# Side-chain substitutions in a minibinder against a DtxR-family repressor

A tyrosine stands out from one helix of the target, within reach of both helices of a 64-residue minibinder. Around it lie serines, arginines and a nonpolar patch. The target is an iron (metal) dependent repressor of the DtxR family, from Bacillota.

Target sequence: MTRSEQMKSIYRTFEDYLEAILIIKERQGYVRSTDVASQLGVSQPSVSYSVKRLMKRGFLTRDQNNMLILTDEGSEIARRTYDRHKQLEKIFISIGVDPETAREDACNVEHDLSEKTFQLLCRHFS

Starting binder: PPPSHLSPYLRATDLLHRLIERGRASSDPRDQEAGREARRRLAEYSRLADEAEEAFARYYRGEP

Structure prediction before any mutation:
Amino acid sequence: MTRSEQMKSIYRTFEDYLEAILIIKERQGYVRSTDVASQLGVSQPSVSYSVKRLMKRGFLTRDQNNMLILTDEGSEIARRTYDRHKQLEKIFISIGVDPETAREDACNVEHDLSEKTFQLLCRHFS
Amino acid sequence: PPPSHLSPYLRATDLLHRLIERGRASSDPRDQEAGREARRRLAEYSRLADEAEEAFARYYRGEP
């Protein structure tokens, strides 16, 4: 994997975590580290590692009960990532893809699309 | 194993964390050695990640 691909993958890791935290929060109203592990299918040490880094960069914090809280900046990234996935999912459904496949394919394709291509797709199917 | 649509970095570091845990729990010297190697590789990823994550944060905020 090239250095450029490694850098993009690291950016994507932040987005994957922030989106997962947003989804869990909207589903149940609070976010535990164990919920994040279950949502992403990763180990607890992986979650601990990434949570520490997200907190260091100002995207995540904890409340008095140690529940994970998106900061304003973290929430903006999480919302943007979620919205990109949902827009691609809608496009795929509109051409006849079943909802479960559309969701999975949207997630798989999203990080292979340039921003330019993504915006043109959204405009075309708007 | 983490879903294939998650970032390659996330998946790679998760594997390294699992190898570290296995090396701690196993009495097999091969597992113990694999765990030590995984720890060294995780440190390498962390150094790259420090640089990339700082750049990501600046880019998102519109900073030079």
């Amino acid at each position: 994997m090239t250095r450029s691909e490694q850098m993009k993958s690291i950016y994507r890791t932040f987005e994957d975590y922030l989106e997962a935290i947003l989804i869990i929060k909207e589903r149940q109203g609070y976010v535990r580290s164990t919920d994040v592990a279950s949502q992403l299918g990763v180990s607890q040490p992986s979650v601990s590692y990434s949570v520490k880094r997200l907190m260091k960069r100002g995207f995540l914090t904890r409340d008095q009960n140690n529940m994970l809280i998106l900061t304003d900046e973290g929430s903006e990234i999480a919302r943007r990532t979620y919205d990109r996935h949902k827009q691609l999912e809608k496009i795929f459904i509109s051409i006849g893809v079943d909802p479960e496949t559309a969701r999975e394919d949207a997630c798989n394709v999203e990080h292979d699309l340039s921003e330019k291509t993504f915006q043109l797709l959204c405009r075309h199917f708007s | 194993p983490p879903p294939s649509h998650l970032s390659p970095y996330l998946r790679a570091t998760d594997l390294l964390h699992r190898l570290i845990e296995r090396g701690r729990a196993s009495s097999d010297p091969r597992d113990q050695e694999a765990g030590r190697e995984a720890r060294r590789r995780l440190a390498e990823y962390s150094r790259l990640a420090d640089e990339a994550e700082e750049a990501f944060a600046r880019y998102y905020r519109g900073e030079p």

All structures and outcomes here come from computational prediction, with no laboratory measurement. Each step alters the binder and is compared with the baseline, the best design so far, which changes only where stated.

## 1. H to V at position 17

Binder H17, in the first helix, rests against target P45, S46 and the prominent tyrosine, Y49. The predicted effect of valine on affinity is detrimental. V17 keeps these neighbours, but its short, β-branched side chain may fill the space less well and suit the helix poorly.

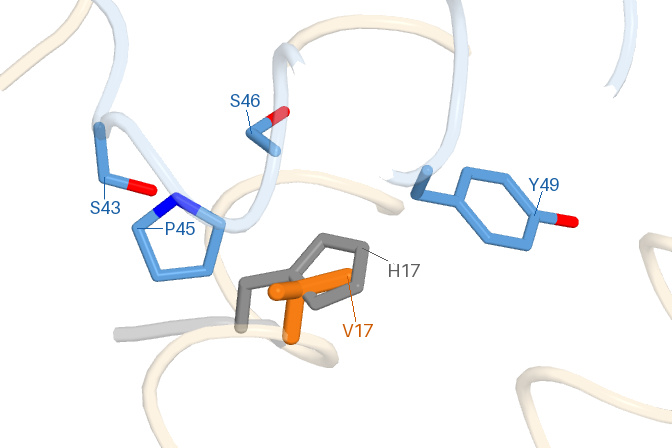
H to V at position 17, with the old side chain gray, the new one orange, and target S43, P45, S46 and Y49 blue. Throughout, dashed lines are the polar contacts of just the one model drawn; the text follows the consensus of the predictions, so the two can differ.

## 2. E to W at position 54

Binder E54, in the second helix, only grazes target R57. The tryptophan variant is predicted to perform on par with the baseline. The ring finds no lasting partner, so its nonpolar surface probably goes unused.

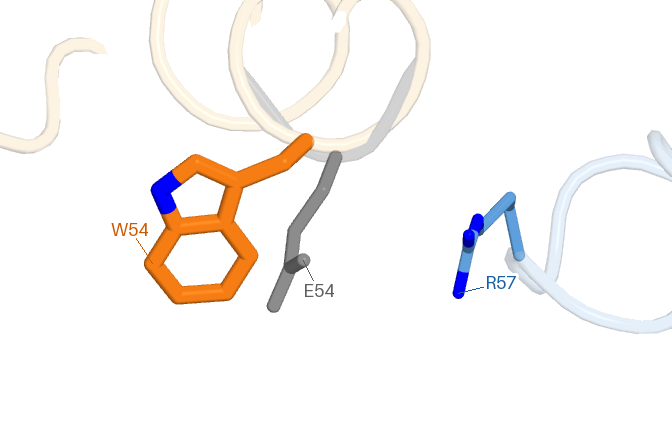
E to W at position 54, with target R57.

## 3. A to D at position 49

Binder A49, in the second helix, lies against target I10. When aspartate is introduced, modelled binding weakens. D49 leaves I10 for target R53 and Y49, hydrogen bonding to the latter. The new bond apparently cannot repay the cost of placing a charge beside a nonpolar surface.

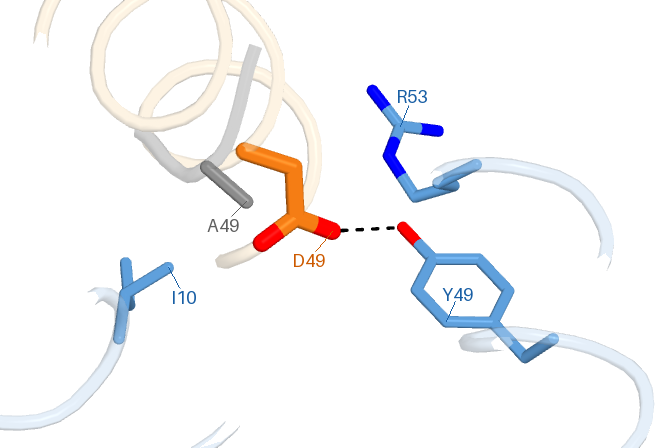
A to D at position 49, with target I10, Y49 and R53.

## 4. H to L at position 17

Leucine replaces the histidine lying against target P45, S46 and Y49. No effect on affinity is expected. Leucine retains these contacts, as valine does, suggesting that reach or helix preference matters more here than histidine's polar ring.

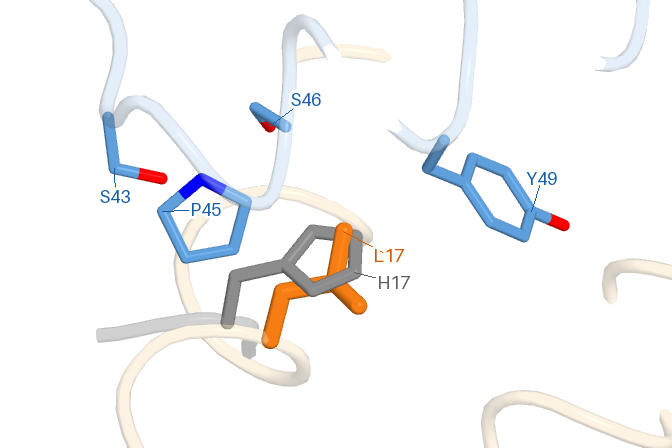
H to L at position 17, with target S43, P45, S46 and Y49.

## 5. Positions 4, 9, 17 and 49

This step combines S to H at position 4, Y to F at 9, H to T at 17 and A to D at 49. On the target, the serine grazes N108, the tyrosine meets S9, I10, T13 and Y49, the histidine P45, S46 and Y49, and the alanine I10. The variant is predicted to perform far worse than the baseline. It cannot be placed reliably on the target. The aspartate, unfavorable alone, may contribute, but the loss cannot be apportioned.

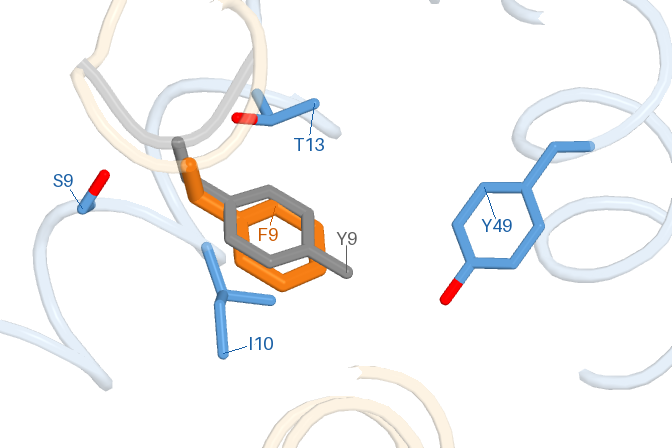
Y to F at position 9, with target S9, I10, T13 and Y49.

## 6. D to Y at position 14

Binder D14, in the first helix, touches target V42 and hydrogen bonds to target S46 and to both backbone and side chain of S43. With tyrosine, computed binding is greatly weakened, and the binding geometry becomes uncertain. A bulky ring probably cannot fit this compact polar site.

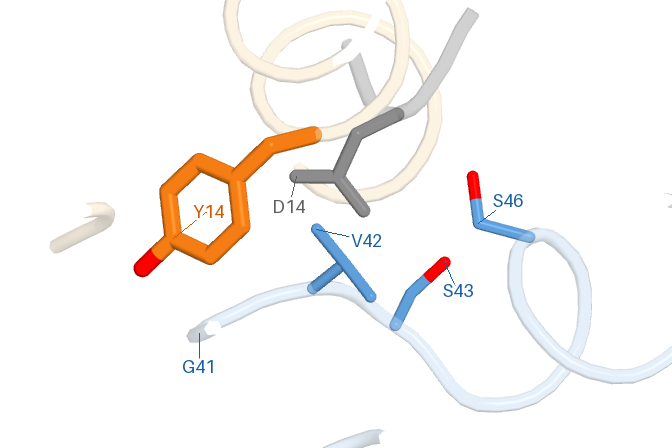
D to Y at position 14, with target G41, V42, S43 and S46.

## 7. D to M at position 14

Methionine replaces the same aspartate, the partner of target S43 and S46. The predicted effect is strongly detrimental, and no dependable complex emerges. Flexibility seems no replacement for a carboxylate's hydrogen bonds.

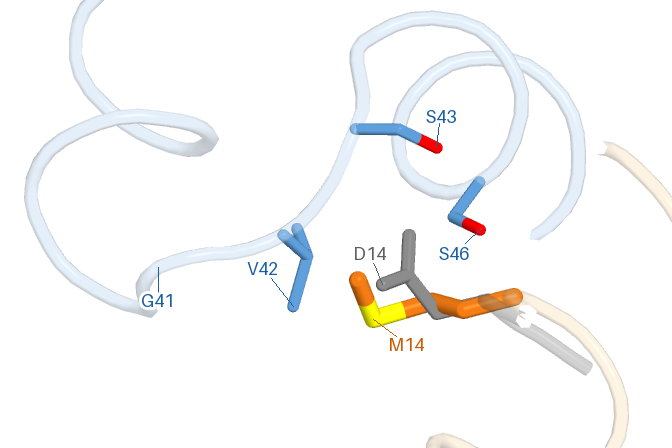
D to M at position 14, with target G41, V42, S43 and S46.

## 8. D to S at position 14

Serine puts a small hydroxyl in place of the carboxylate bonded to the target serines. The variant is predicted to perform far worse than the baseline, with its placement unresolved. Polarity alone thus appears insufficient. Aspartate's reach and charge probably suit the start of this target helix, where backbone amides need acceptors.

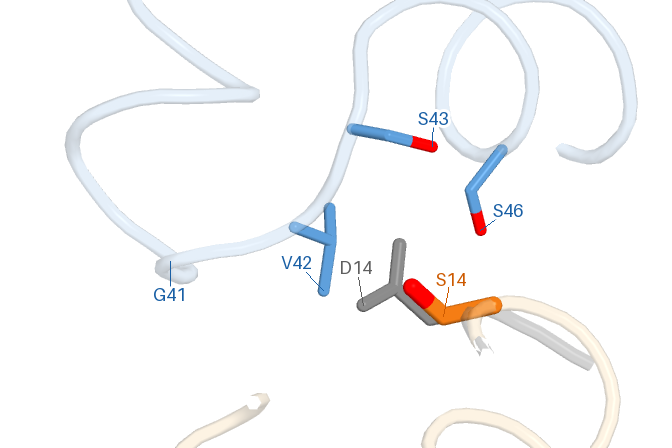
D to S at position 14, with target G41, V42, S43 and S46.

## 9. L to M at position 10

Binder L10, in the first helix, touches target T13 and Y17, and its backbone bonds to T13. With methionine, predicted binding is essentially unchanged. M10 keeps both neighbours and reaches target V42, but the backbone bond and some loop contacts disappear, perhaps cancelling any gain.

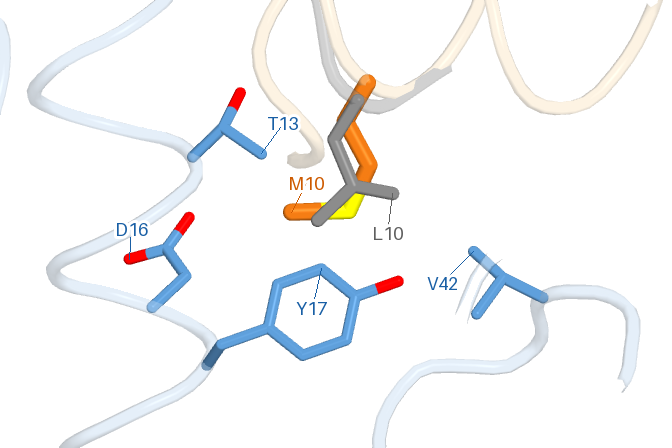
L to M at position 10, with target T13, D16, Y17 and V42.

## 10. Y to F at position 9

Binder Y9, early in the first helix, sits against target S9, I10 and T13 and hydrogen bonds to target Y49. The predicted effect of phenylalanine is strongly beneficial, and this variant becomes the baseline. F9 loses only the bond to Y49. Burying the hydroxyl may cost more in lost hydration than that bond returns. In step 5, the accompanying substitutions mask this benefit.

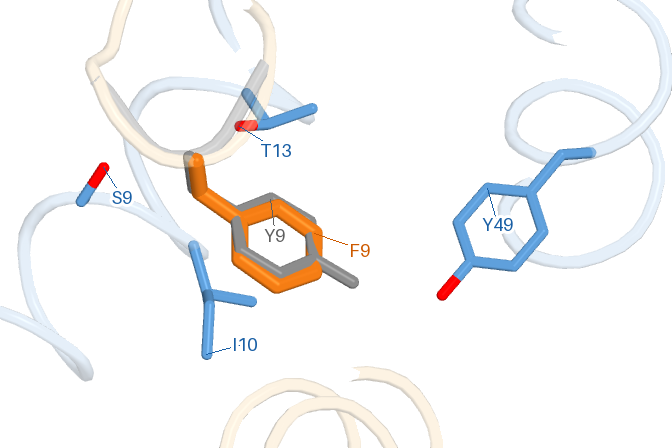
Y to F at position 9, with target S9, I10, T13 and Y49.

## 11. Positions 3, 4, 54 and 60

The substitutions are P to N at position 3, S to D at 4, E to R at 54 and Y to L at 60. The first three original residues skim target L40, N108 and R57 respectively, while binder Y60 touches target E73 and I77 and bonds to E76. The variant is predicted to perform worse than the baseline.

Binder N3 bonds to the backbone of target G41, and D4 has no stable partner. Binder R54 brings like charge near target R57, while L60 touches target F59 and I77 without the E76 bond. Repulsion or the lost bond could be responsible, but neither is isolated.

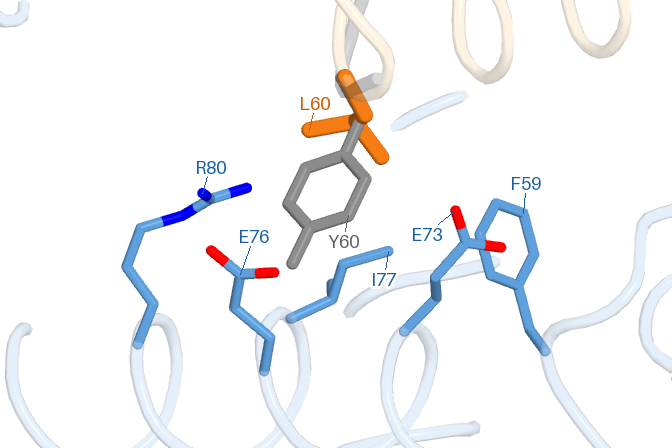
Y to L at position 60, with target F59, E73, E76, I77 and R80.

## 12. Positions 3, 13, 46 and 55

This step makes P to Q at position 3, T to I at 13, S to T at 46 and A to D at 55. Binder S46 hydrogen bonds to target Y49 and R53, and the others brush target L40, S46 and Y11 respectively. Modelled binding improves, and all four substitutions enter the baseline.

Binder Q3 bonds to the target backbone at Q39 and L40. Binder I13 leans on target Y49, T46 keeps only the Y49 bond, and D55 stays marginal. Loop anchoring and nonpolar cover for the tyrosine are plausible but inseparable contributions.

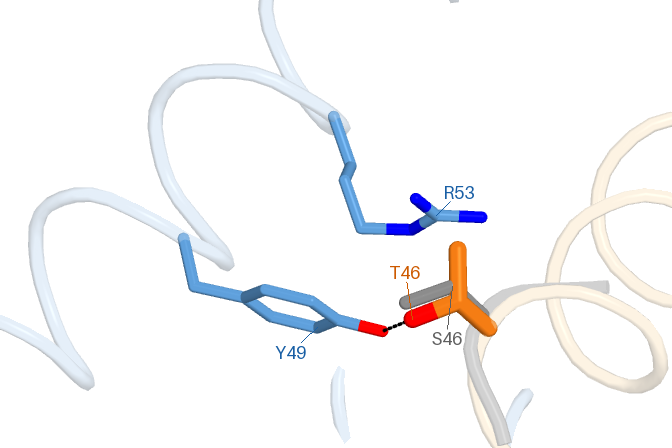
S to T at position 46, with target Y49 and R53.

## 13. Positions 10, 49, 56 and 61

The substitutions are L to K at position 10, A to S at 49, F to Y at 56 and R to E at 61. On the target, the leucine meets T13 and Y17, the alanine I10, and the phenylalanine Y11, F14, F59 and I77, while the arginine pairs with E73. The predicted effect is strongly detrimental, leaving no trustworthy structure. Added polarity at nonpolar contacts and the charge reversal could each contribute.

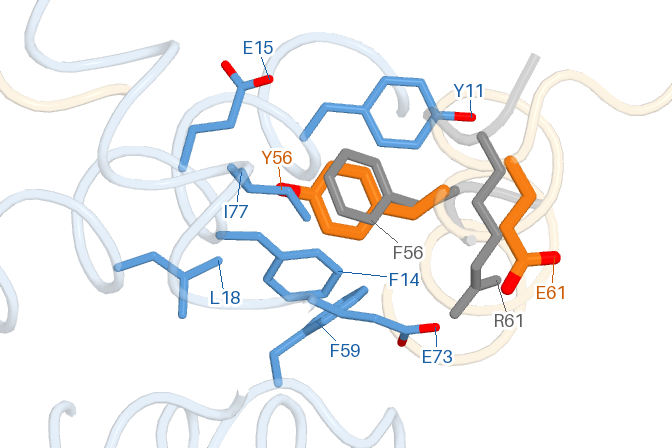
F to Y at position 56 and R to E at 61, with target Y11, F14, F59, E73 and I77.

## 14. D to E at position 50

Binder D50, in the second helix, forms a salt bridge with target R53, and its backbone bonds to target R57. The glutamate variant is predicted to perform far worse than the baseline. The salt bridge survives, but the R57 bond and loop contacts with target Q39 and V42 vanish. The longer side chain may shift the binder, though these changes hardly explain so large a loss.

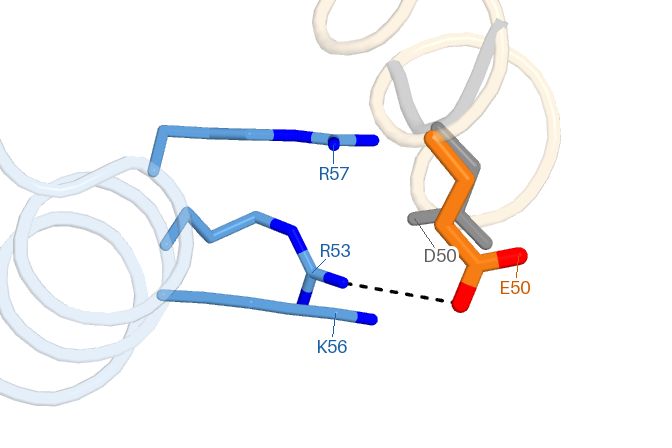
D to E at position 50, with target R53, K56 and R57.

## 15. P to I at position 64

P64, at the binder's C terminus, has no consistent target contact. With isoleucine, predicted binding improves, and the substitution joins the baseline. I64 merely grazes target Y11, and binder R61 loses its salt bridge to target E73, so the contacts do not explain the gain.

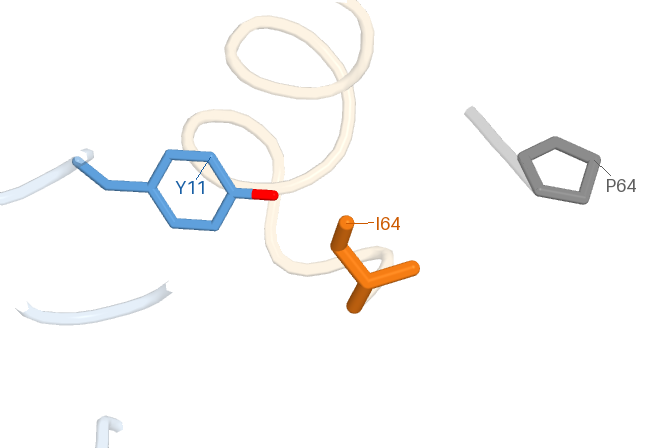
P to I at position 64, with target Y11 and the old binder overlaid on the new pose.

## 16. E to L at position 54

Binder E54 lies at the fringe of target R57. No effect on affinity is expected from leucine. It remains equally peripheral, although binder E53 gains a salt bridge to R57. As with tryptophan, there seems little to bury here.

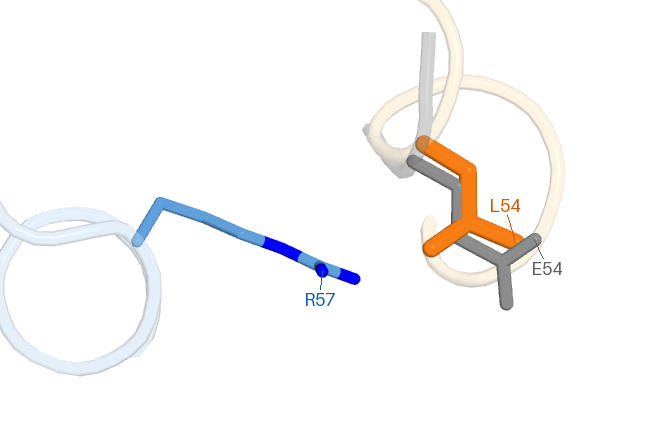
E to L at position 54, with target R57.

## 17. Y to M at position 45

Binder Y45, in the second helix, lightly brushes target Y49. The methionine variant is predicted to match the baseline. M45 makes no persistent contact, suggesting that the ring adds little to the interface.

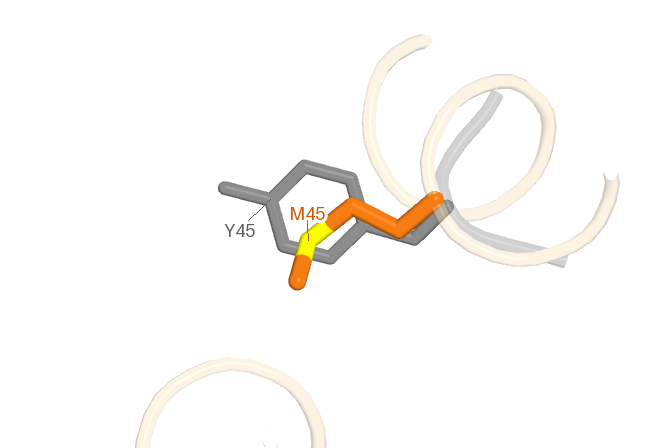
Y to M at position 45, with no target residue close enough to draw.

## 18. S to L at position 7

Binder S7, just before the first helix, nestles against target S9 and R12 and hydrogen bonds with S9, T13 and D16. When leucine is introduced, computed binding is greatly weakened. L7 only skims target S9, and other loop contacts fall away. Leucine probably both lacks the needed hydroxyl and is too large for the space.

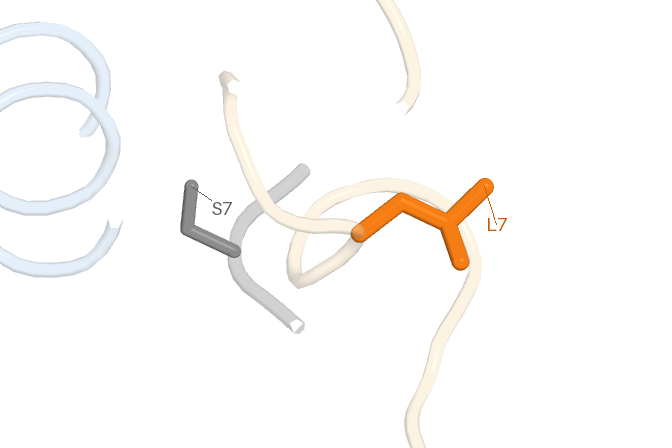
S to L at position 7, with the old binder overlaid on the new pose and no target residue close enough to draw.

## What the target asks of a binder

The best design is the baseline from step 15, carrying Q3, F9, I13, T46, D55 and I64. It is predicted to bind far better than the starting design, with a confidently modelled interface.

Final binder: PPQSHLSPFLRAIDLLHRLIERGRASSDPRDQEAGREARRRLAEYTRLADEAEEDFARYYRGEI

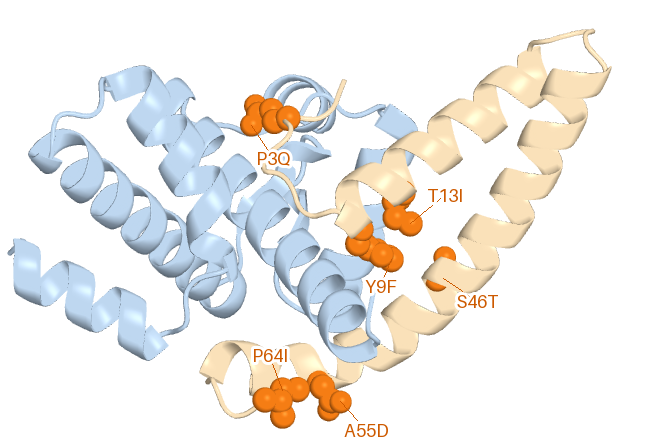
The final complex, with the target pale blue, the binder pale orange and side chains that differ from the start as orange spheres.

The predictions favor short, precisely placed polar side chains on the binder: serine at 7 for target S9 and T13, aspartate at 14 for target S43, and aspartate at 50 for target R53. Beside target I10 they favor phenylalanine over tyrosine at 9 and alanine over aspartate at 49. Position 10 accepts leucine or methionine, and 17 accepts histidine or leucine.

Support is less direct for binder I13 and T46 around target Y49, F56 on the aromatic patch, and Y60 beside target E76, since these change only in groups. Isoleucine at 64 is favored for unclear reasons, while 45 and 54 tolerate the nonpolar replacements tried.

The predictions argue against bulk at 7, loss of the carboxylate at 14, valine at 17, negative charge at 49 and even a slightly longer acid at 50.